The target is the response regulatory domain of DokA, a hybrid signal transduction protein from Dictyostelium discoideum: YILVAEDNDINIKVVVRQLEKLGYTAIVGINGLKALEIIGSFPICLILLDCQMPQMDGFTCSTILRQIEPTGQRIPIIAMTANDSKDRCFEVGMDDYLSKPVRVDRLQKTLSDWI

The starting design is a 73-residue minibinder: QSQPEMYRDRYREIMANNPPDSHLAQIAKYTLYMAEIHKKLAQPEKYSKEEVRELREDLEIYRYKYARVVAQL

Backbone model:
């Protein structure tokens, strides 16, 4: 499964549809709290993580994810962000980024790099 | 050992190695409790209707407590 952490319904539909066209199954967390709940319950191979979400933003979510991960189980975390946050994404343990709006060609390339 | 099982073991380790009132230990605790409920609800035919209802109620209680801990960060 690919975990999609995103709060915007339109963005969720677009990303999930793109993932399905690329042959991946998505699980959606509507915020950072839900994303953390999902990671403990489902096998996740990669996380697409929106940096701006209500209740828990993507930067806080990434920080916690890296603290709770089992040894040897580093799941790639790909930020979905505006370009002005790149350095902060890497500081909190994210591995790569996609500029919003997410384009299918960039999504495919990024997934191929990390899967 | 499955990836969800590895996360549950990690949560138990965090709880054992951190003060119980720490934010990290509390996050690990409530996430563990929710994960154990999800494991049970993946096989709901093993439980009565009342037991499933109680599991779902407990899940909401732990979501609330979890959200309160995160709000303190």
């Amino acid at each position: 499964y690919i975990l999609v952490a995103e709060d915007n319904d339109i963005n969720i539909k677009v990303v999930v549809r793109q993932l399905e066209k690329l042959g991946y199954t998505a699980i959606v967390g509507i915020n950072g709290l839900k994303a953390l709940e999902i990671i403990g319950s489902f096998p996740i191979c990669l996380i697409l993580l929106d940096c701006q979400m209500p209740q828990m933003d993507g930067f806080t979510c990434s920080t916690i994810l890296r603290q709770i991960e089992p040894t040897g189980q580093r799941i790639p975390i790909i930020a979905m962000t505006a370009n002005d946050s790149k350095d902060r994404c890497f500081e909190v343990g994210m591995d790569d980024y996609l500029s919003k709006p997410v384009r299918v060609d960039r999504l495919q390339k990024t997934l191929s790099d990390w899967i | 050992q499955s990836q969800p099982e590895m996360y549950r073991d990690r949560y138990r380790e965090i709880m054992a190695n951190n003060p119980p009132d720490s934010h990290l230990a509390q996050i690990a605790k409530y996430t563990l409790y929710m994960a154990e409920i999800h494991k049970k609800l993946a096989q709901p035919e093993k439980y009565s209707k009342e037991e499933v209802r109680e599991l779902r109620e407990d899940l909401e209680i732990y979501r609330y407590k979890y959200a309160r801990v995160v709000a303190q960060l």

The site centres on two helical stretches of the target, Leu33 to Ser41 and Ile64 to Ile68, and the loops that follow them. It is largely nonpolar, with charges at Lys34, Glu37 and Glu69. The binder meets it with three helices.

All structures and binding changes here are computational predictions, not observations. Each design makes its replacements in the best binder so far, called the baseline.

The first design combines Met34Gly and Val70Leu. Met34 rests against target Glu37, and Val70 against target Leu33 and Met56. Relative to the baseline, the pair is predicted to disfavor complex formation. Gly34 makes no lasting contact, while Leu70 keeps Met56 and trades Leu33 for target Gln55. Glycine may also loosen the second helix, but either replacement could be responsible.

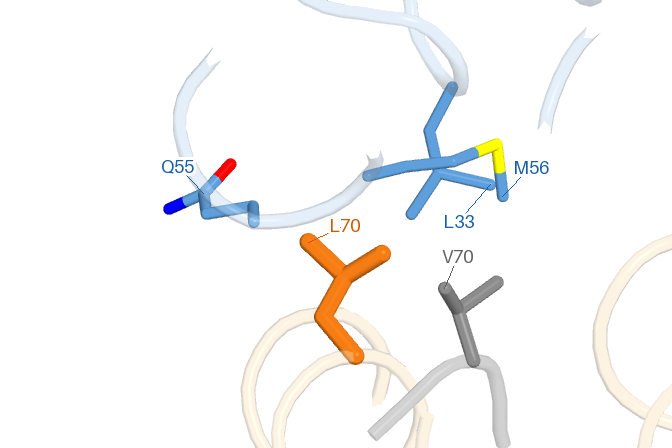
Val70Leu, with the old side chain in gray, the new one in orange, and target Leu33, Gln55 and Met56 in blue. Only one of the repeated predictions is pictured each time, with dashes for its possible hydrogen bonds; the description keeps to bonds found in a majority of the models.

Tyr11Leu and Arg63Ala remove a ring lying against target Gly40 and Ile68, and a salt bridge to target Glu37. Binding drops, per the model. Leu11 retains only Ile68, and Ala63 just grazes target Leu33. The smaller side chains probably cover the site less well, though their effects can't be separated.

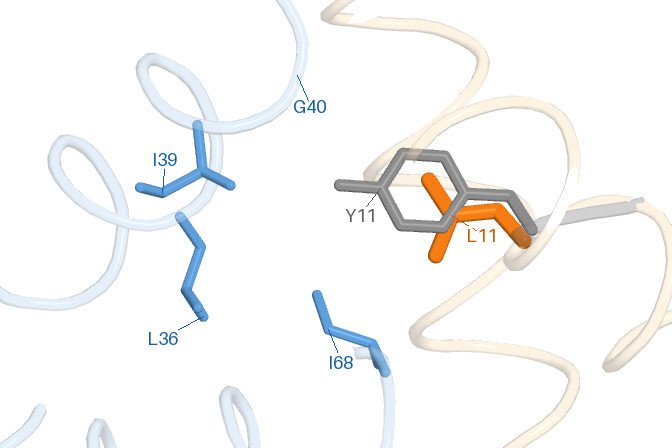
Tyr11Leu beside target Leu36, Ile39, Gly40 and Ile68.

Arg8Ser and Ala35Lys change two residues that only brush the target, Arg8 at Gly40 and Ala35 at Gly40 and Ser41. The predicted affinity trails the baseline's by a wide margin, and the binder can no longer be placed reliably. A long lysine may not fit where alanine sat, but losing Arg8 could matter as much.

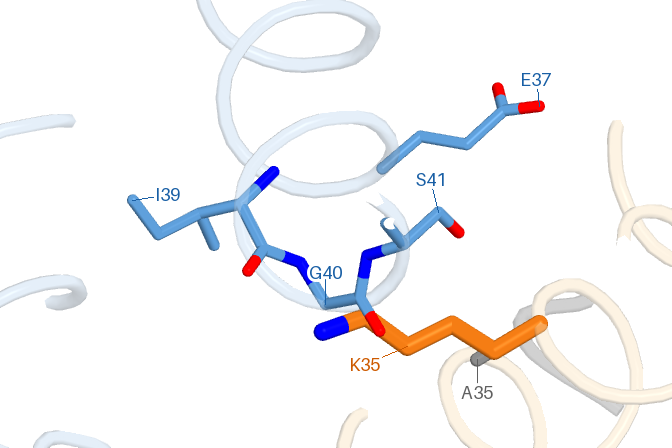
Ala35Lys laid onto the baseline's pose, with target Glu37, Ile39, Gly40 and Ser41.

Next come Gln3Trp and Arg63Lys. Gln3 touches target Pro43 and hydrogen-bonds to the backbone of target Ile44, while Arg63 pairs with target Glu37. Together the replacements reduce modelled affinity. Trp3 spreads over target Phe42, Pro43, Ile44 and Ile75 and finds new backbone hydrogen bonds, but binder Pro4 and Tyr7 lose some packing. Lys63 gives up the salt bridge yet stays near the positive charge of target Lys34. The tryptophan's gains may come at its neighbors' expense.

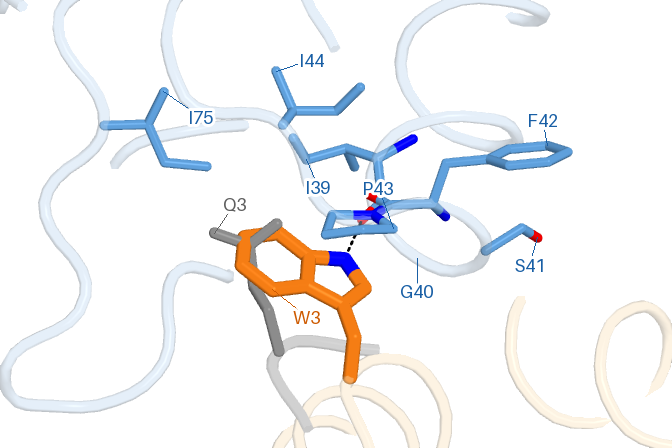
Gln3Trp with target Ile39, Phe42, Pro43, Ile44 and Ile75.

Gln3Phe alone replaces the same glutamine beside target Pro43 and Ile44. The calculation suggests poorer binding. Phe3 leaves both partners and leans on target Gln73, so a bulky ring may be an awkward fit at this end of the first helix.

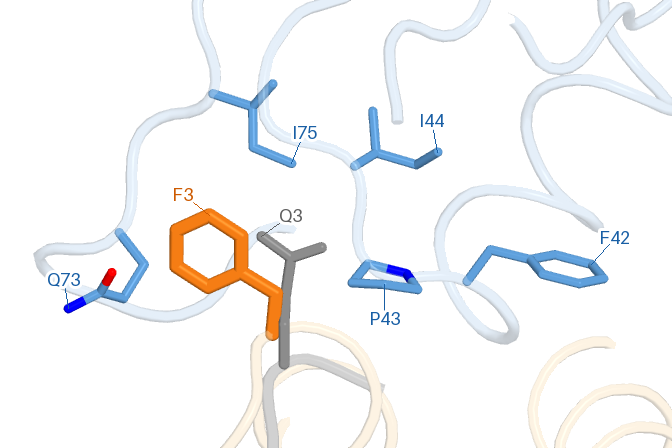
Gln3Phe with target Phe42, Pro43, Ile44, Gln73 and Ile75.

Tyr11Ile and Arg63Asp revisit the ring on target Gly40 and Ile68 and the bridge to target Glu37. The binder ends up binding far worse in the model, with no dependable placement. An aspartate could repel Glu37, and isoleucine may be a poor substitute for the ring, but there are no contacts to check either idea against.

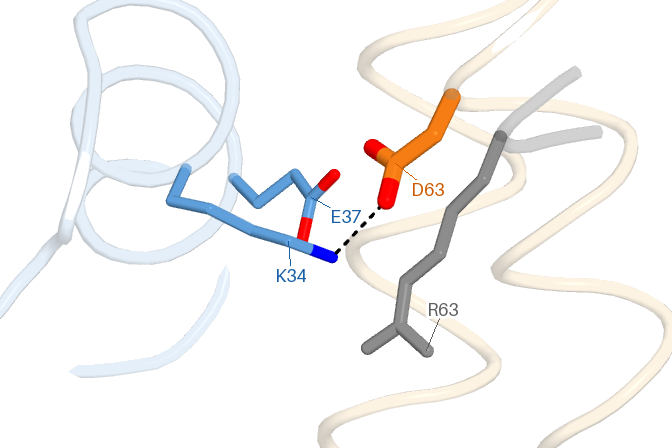
Arg63Asp near target Lys34 and Glu37.

Thr31Leu changes a residue on the second helix that scarcely reaches target Leu36. Relative to the baseline, it is predicted to favor complex formation strongly. Leu31 now packs against Leu36, and binder Tyr7 gains target Leu65, although binder Tyr11 and Tyr66 shed some packing. A longer, nonpolar side chain probably fills a hydrophobic space that threonine left open. This design becomes the baseline.

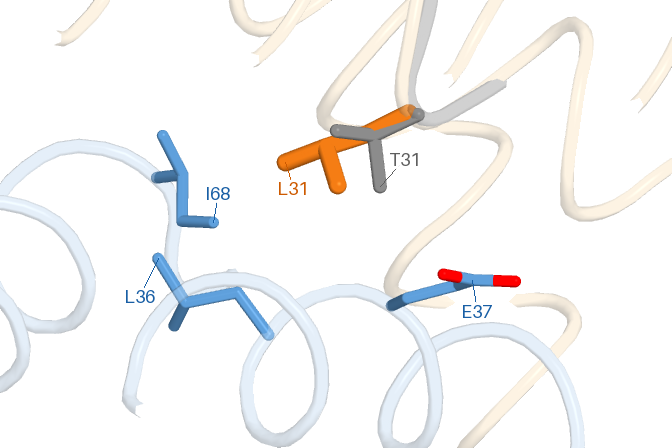
Thr31Leu with target Leu36, Glu37 and Ile68.

With Leu31 in place, Gln43Glu and Tyr64Phe alter a loop residue and a third-helix residue, neither in steady contact with the target. Binding holds about level, per the model. The new side chains also stay off the target, which likely explains why the added charge and lost hydroxyl matter little. Neither is kept.

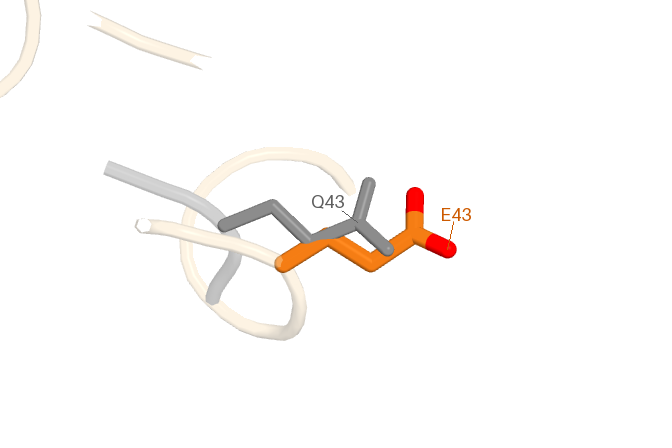
Gln43Glu, with no target residue close enough to draw.

Gln3Ile removes the glutamine that meets target Pro43 and Ile44. Its predicted affinity roughly equals that of the baseline, which stays unchanged. Ile3 merely skims target Gln73. The glutamine's contacts therefore look dispensable, and the earlier setback with phenylalanine may have more to do with its bulk or shape.

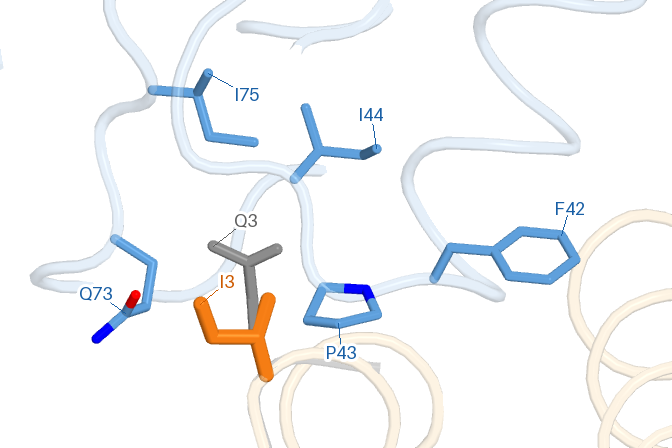
Gln3Ile with target Phe42, Pro43, Ile44, Gln73 and Ile75.

Pro4Tyr and Tyr7Val arrive together. Pro4 lies on target Ser41 and Phe42, and Tyr7 nestles among target Ile39, Leu65, Glu69, Pro70 and Ile75. The replacements sharply reduce computed affinity. Val7 holds only Pro70, and Tyr4 hardly reaches target Gly40 and Pro43. Valine is probably too short for that mostly nonpolar pocket, though the change at position 4 may contribute.

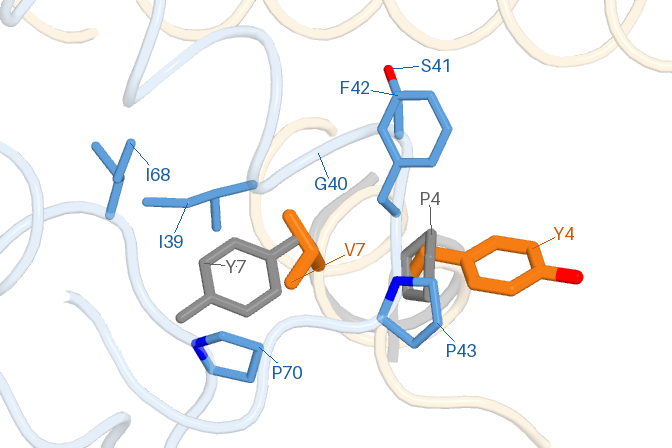
Tyr7Val and Pro4Tyr with target Ile39 through Pro43, Ile68 and Pro70.

Leu31Trp enlarges the side chain resting on target Leu36. Modelling suggests much poorer binding. Trp31 keeps Leu36 and adds target Ile64 and Ile68, but binder Tyr7, Ile27 and His38 lose their packing on target Leu65, Ile64 and Glu37, respectively. The ring seems too large for the space, making contacts of its own while disturbing the surrounding fit.

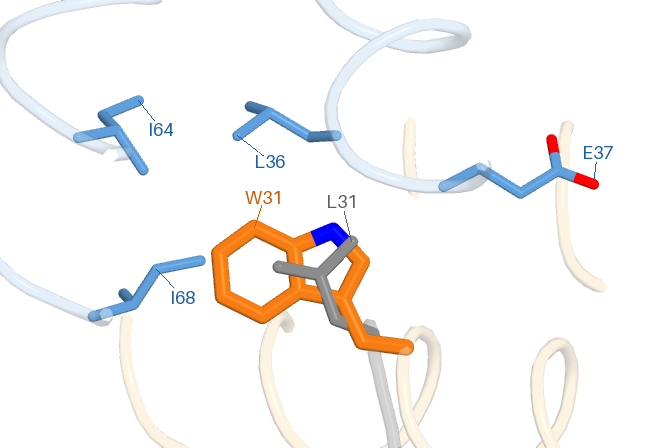
Leu31Trp with target Leu36, Glu37, Ile64 and Ile68.

Pro4Gly and Tyr7Asp replace the proline on target Ser41 and Phe42 and the ring in the pocket around target Ile39 and Pro70. The binder is expected to end up binding far worse. Gly4 has no stable contact, Asp7 only grazes the site, and binder Gln3 loses its hydrogen bond. A short, charged side chain likely suits this greasy pocket poorly, and glycine may make the helix floppier.

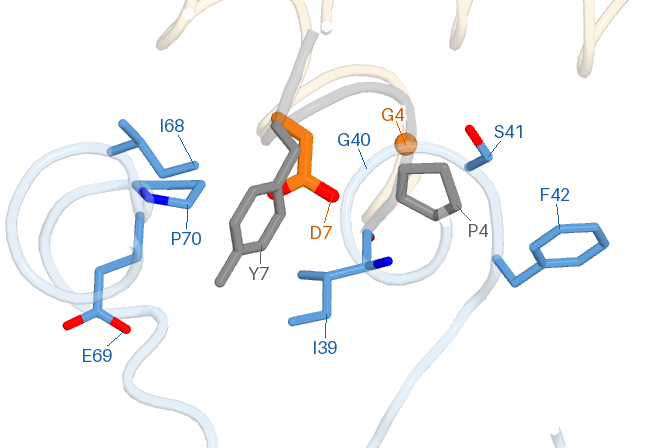
Tyr7Asp and Pro4Gly with target Ile39 through Phe42 and Ile68 through Pro70.

Tyr7Gly and Arg63Met change that same pocket residue and the partner of target Glu37. Against the baseline, they seem to disfavor complex formation heavily in the model. Gly7 barely meets target Pro70, while Met63 still lies against Glu37 without a salt bridge. An emptied pocket is the likely cause, since every design lacking Tyr7 has fallen steeply, although none changes it alone.

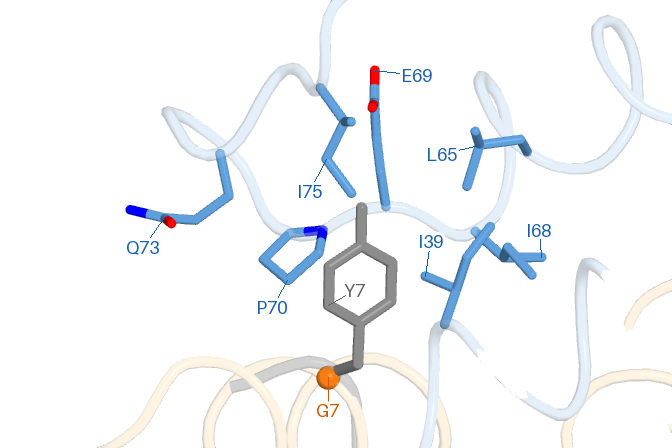
Tyr7Gly with target Ile39, Leu65, Glu69, Pro70 and Ile75.

Arg63Ser and Ala67Gly shorten the arginine near target Lys34 and Glu37 and an alanine that brushes target Leu33. Predicted binding holds roughly steady, and the baseline stays. Ser63 only skims Lys34, and Gly67 remains lightly in touch with Leu33. The salt bridge thus appears expendable, perhaps because repulsion from Lys34 offsets its benefit. That casts more suspicion on the replacements that accompanied earlier changes at position 63.

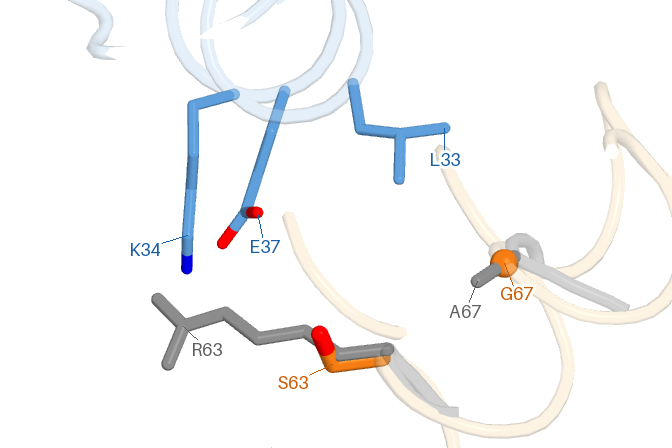
Arg63Ser and Ala67Gly with target Leu33, Lys34 and Glu37.

Arg8Leu swaps out an arginine that makes only glancing contact with target Gly40. The computed affinity falls far short of the baseline's, and no trustworthy bound arrangement emerges. The baseline's contacts don't explain so large an effect, but it echoes the earlier design containing Arg8Ser.

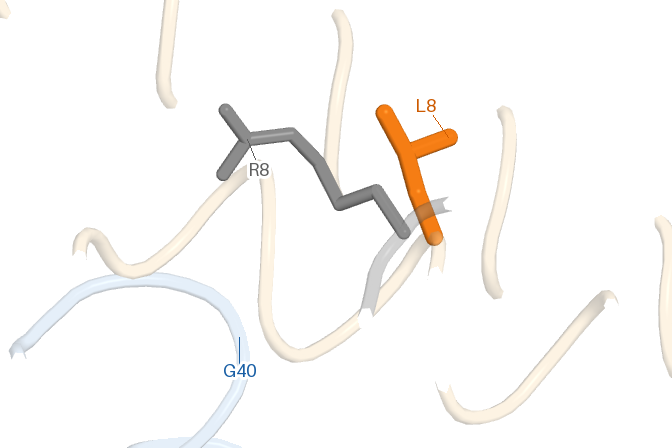
Arg8Leu laid onto the baseline's pose, near target Gly40.

Leu31Lys puts a charged side chain in place of the leucine on target Leu36. The replacement greatly reduces predicted affinity. Lys31 hydrogen-bonds to the backbone of Leu36 and touches target Ile68, while binder Gln3, Ile27 and Tyr66 lose contacts. The new bond probably cannot repay the cost of moving a charge out of water and onto a nonpolar patch.

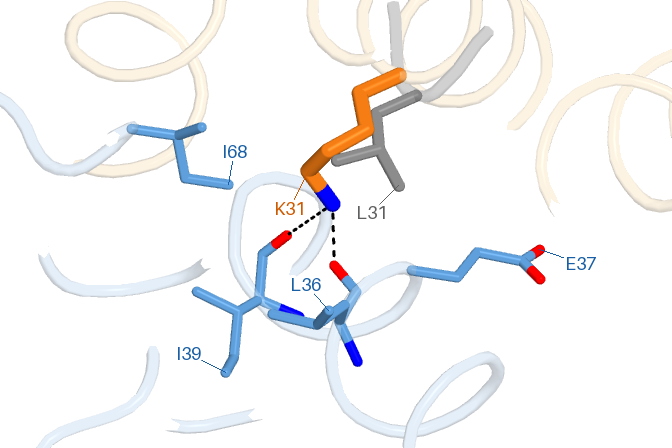
Leu31Lys with target Leu36, Glu37, Ile39 and Ile68.

Pro4Gln and Tyr66Phe change the proline on target Ser41 and Phe42 and a tyrosine that rests on target Leu33 and hydrogen-bonds to its backbone. The calculation suggests better binding. Gln4 keeps the proline's partners and takes over target Pro43 from binder Gln3. Phe66 loses the hydrogen bond but spans target Leu33 and Leu36, and binder His38 gains target Phe42. Broader packing may explain the gain, though neither replacement can be credited alone. Both are kept.

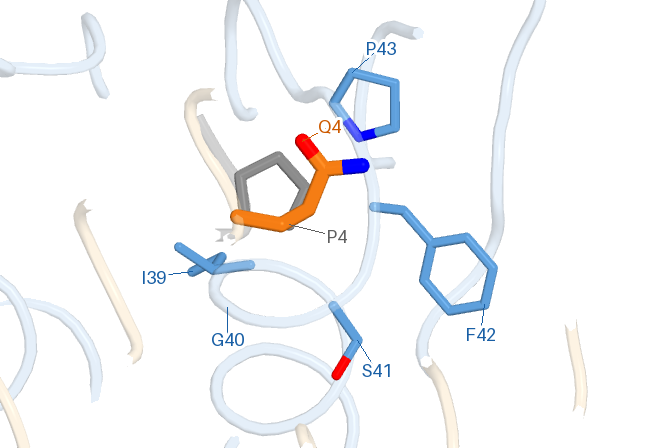
Pro4Gln with target Ile39, Gly40, Ser41, Phe42 and Pro43.

The best design overall carries Pro4Gln, Thr31Leu and Tyr66Phe. Its interface is modelled with confidence, and it is predicted to bind far better than the starting design.

Its sequence is: QSQQEMYRDRYREIMANNPPDSHLAQIAKYLLYMAEIHKKLAQPEKYSKEEVRELREDLEIYRYKFARVVAQL

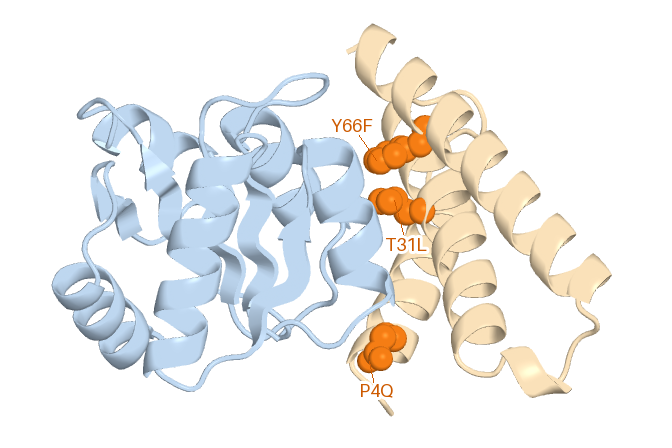
The final complex, with the target in pale blue, the binder in pale orange, and Pro4Gln, Thr31Leu and Tyr66Phe as orange spheres.

For this target, the predictions favor nonpolar side chains of the right size. The clearest case is binder position 31, facing target Leu36, where leucine far outperforms small polar threonine, bulky tryptophan and charged lysine. They also favor keeping Tyr7 in the pocket lined by target Ile39, Leu65, Pro70 and Ile75, and probably Tyr11 on target Ile68, although both lessons come from paired replacements. Arg8 is worth keeping despite its slight contact. Gln4 along target Ser41 to Pro43 and Phe66 over target Leu33 and Leu36 are favored as a pair.

There is more freedom at binder position 3, which accepts isoleucine, and at position 63, where the salt bridge appears optional. The predictions argue against large rings at position 3 and short side chains at position 7 and, less certainly, against glycine at 34, lysine at 35 and aspartate at 63. Above all, they warn that extra contacts from one residue may not help when its neighbors lose theirs.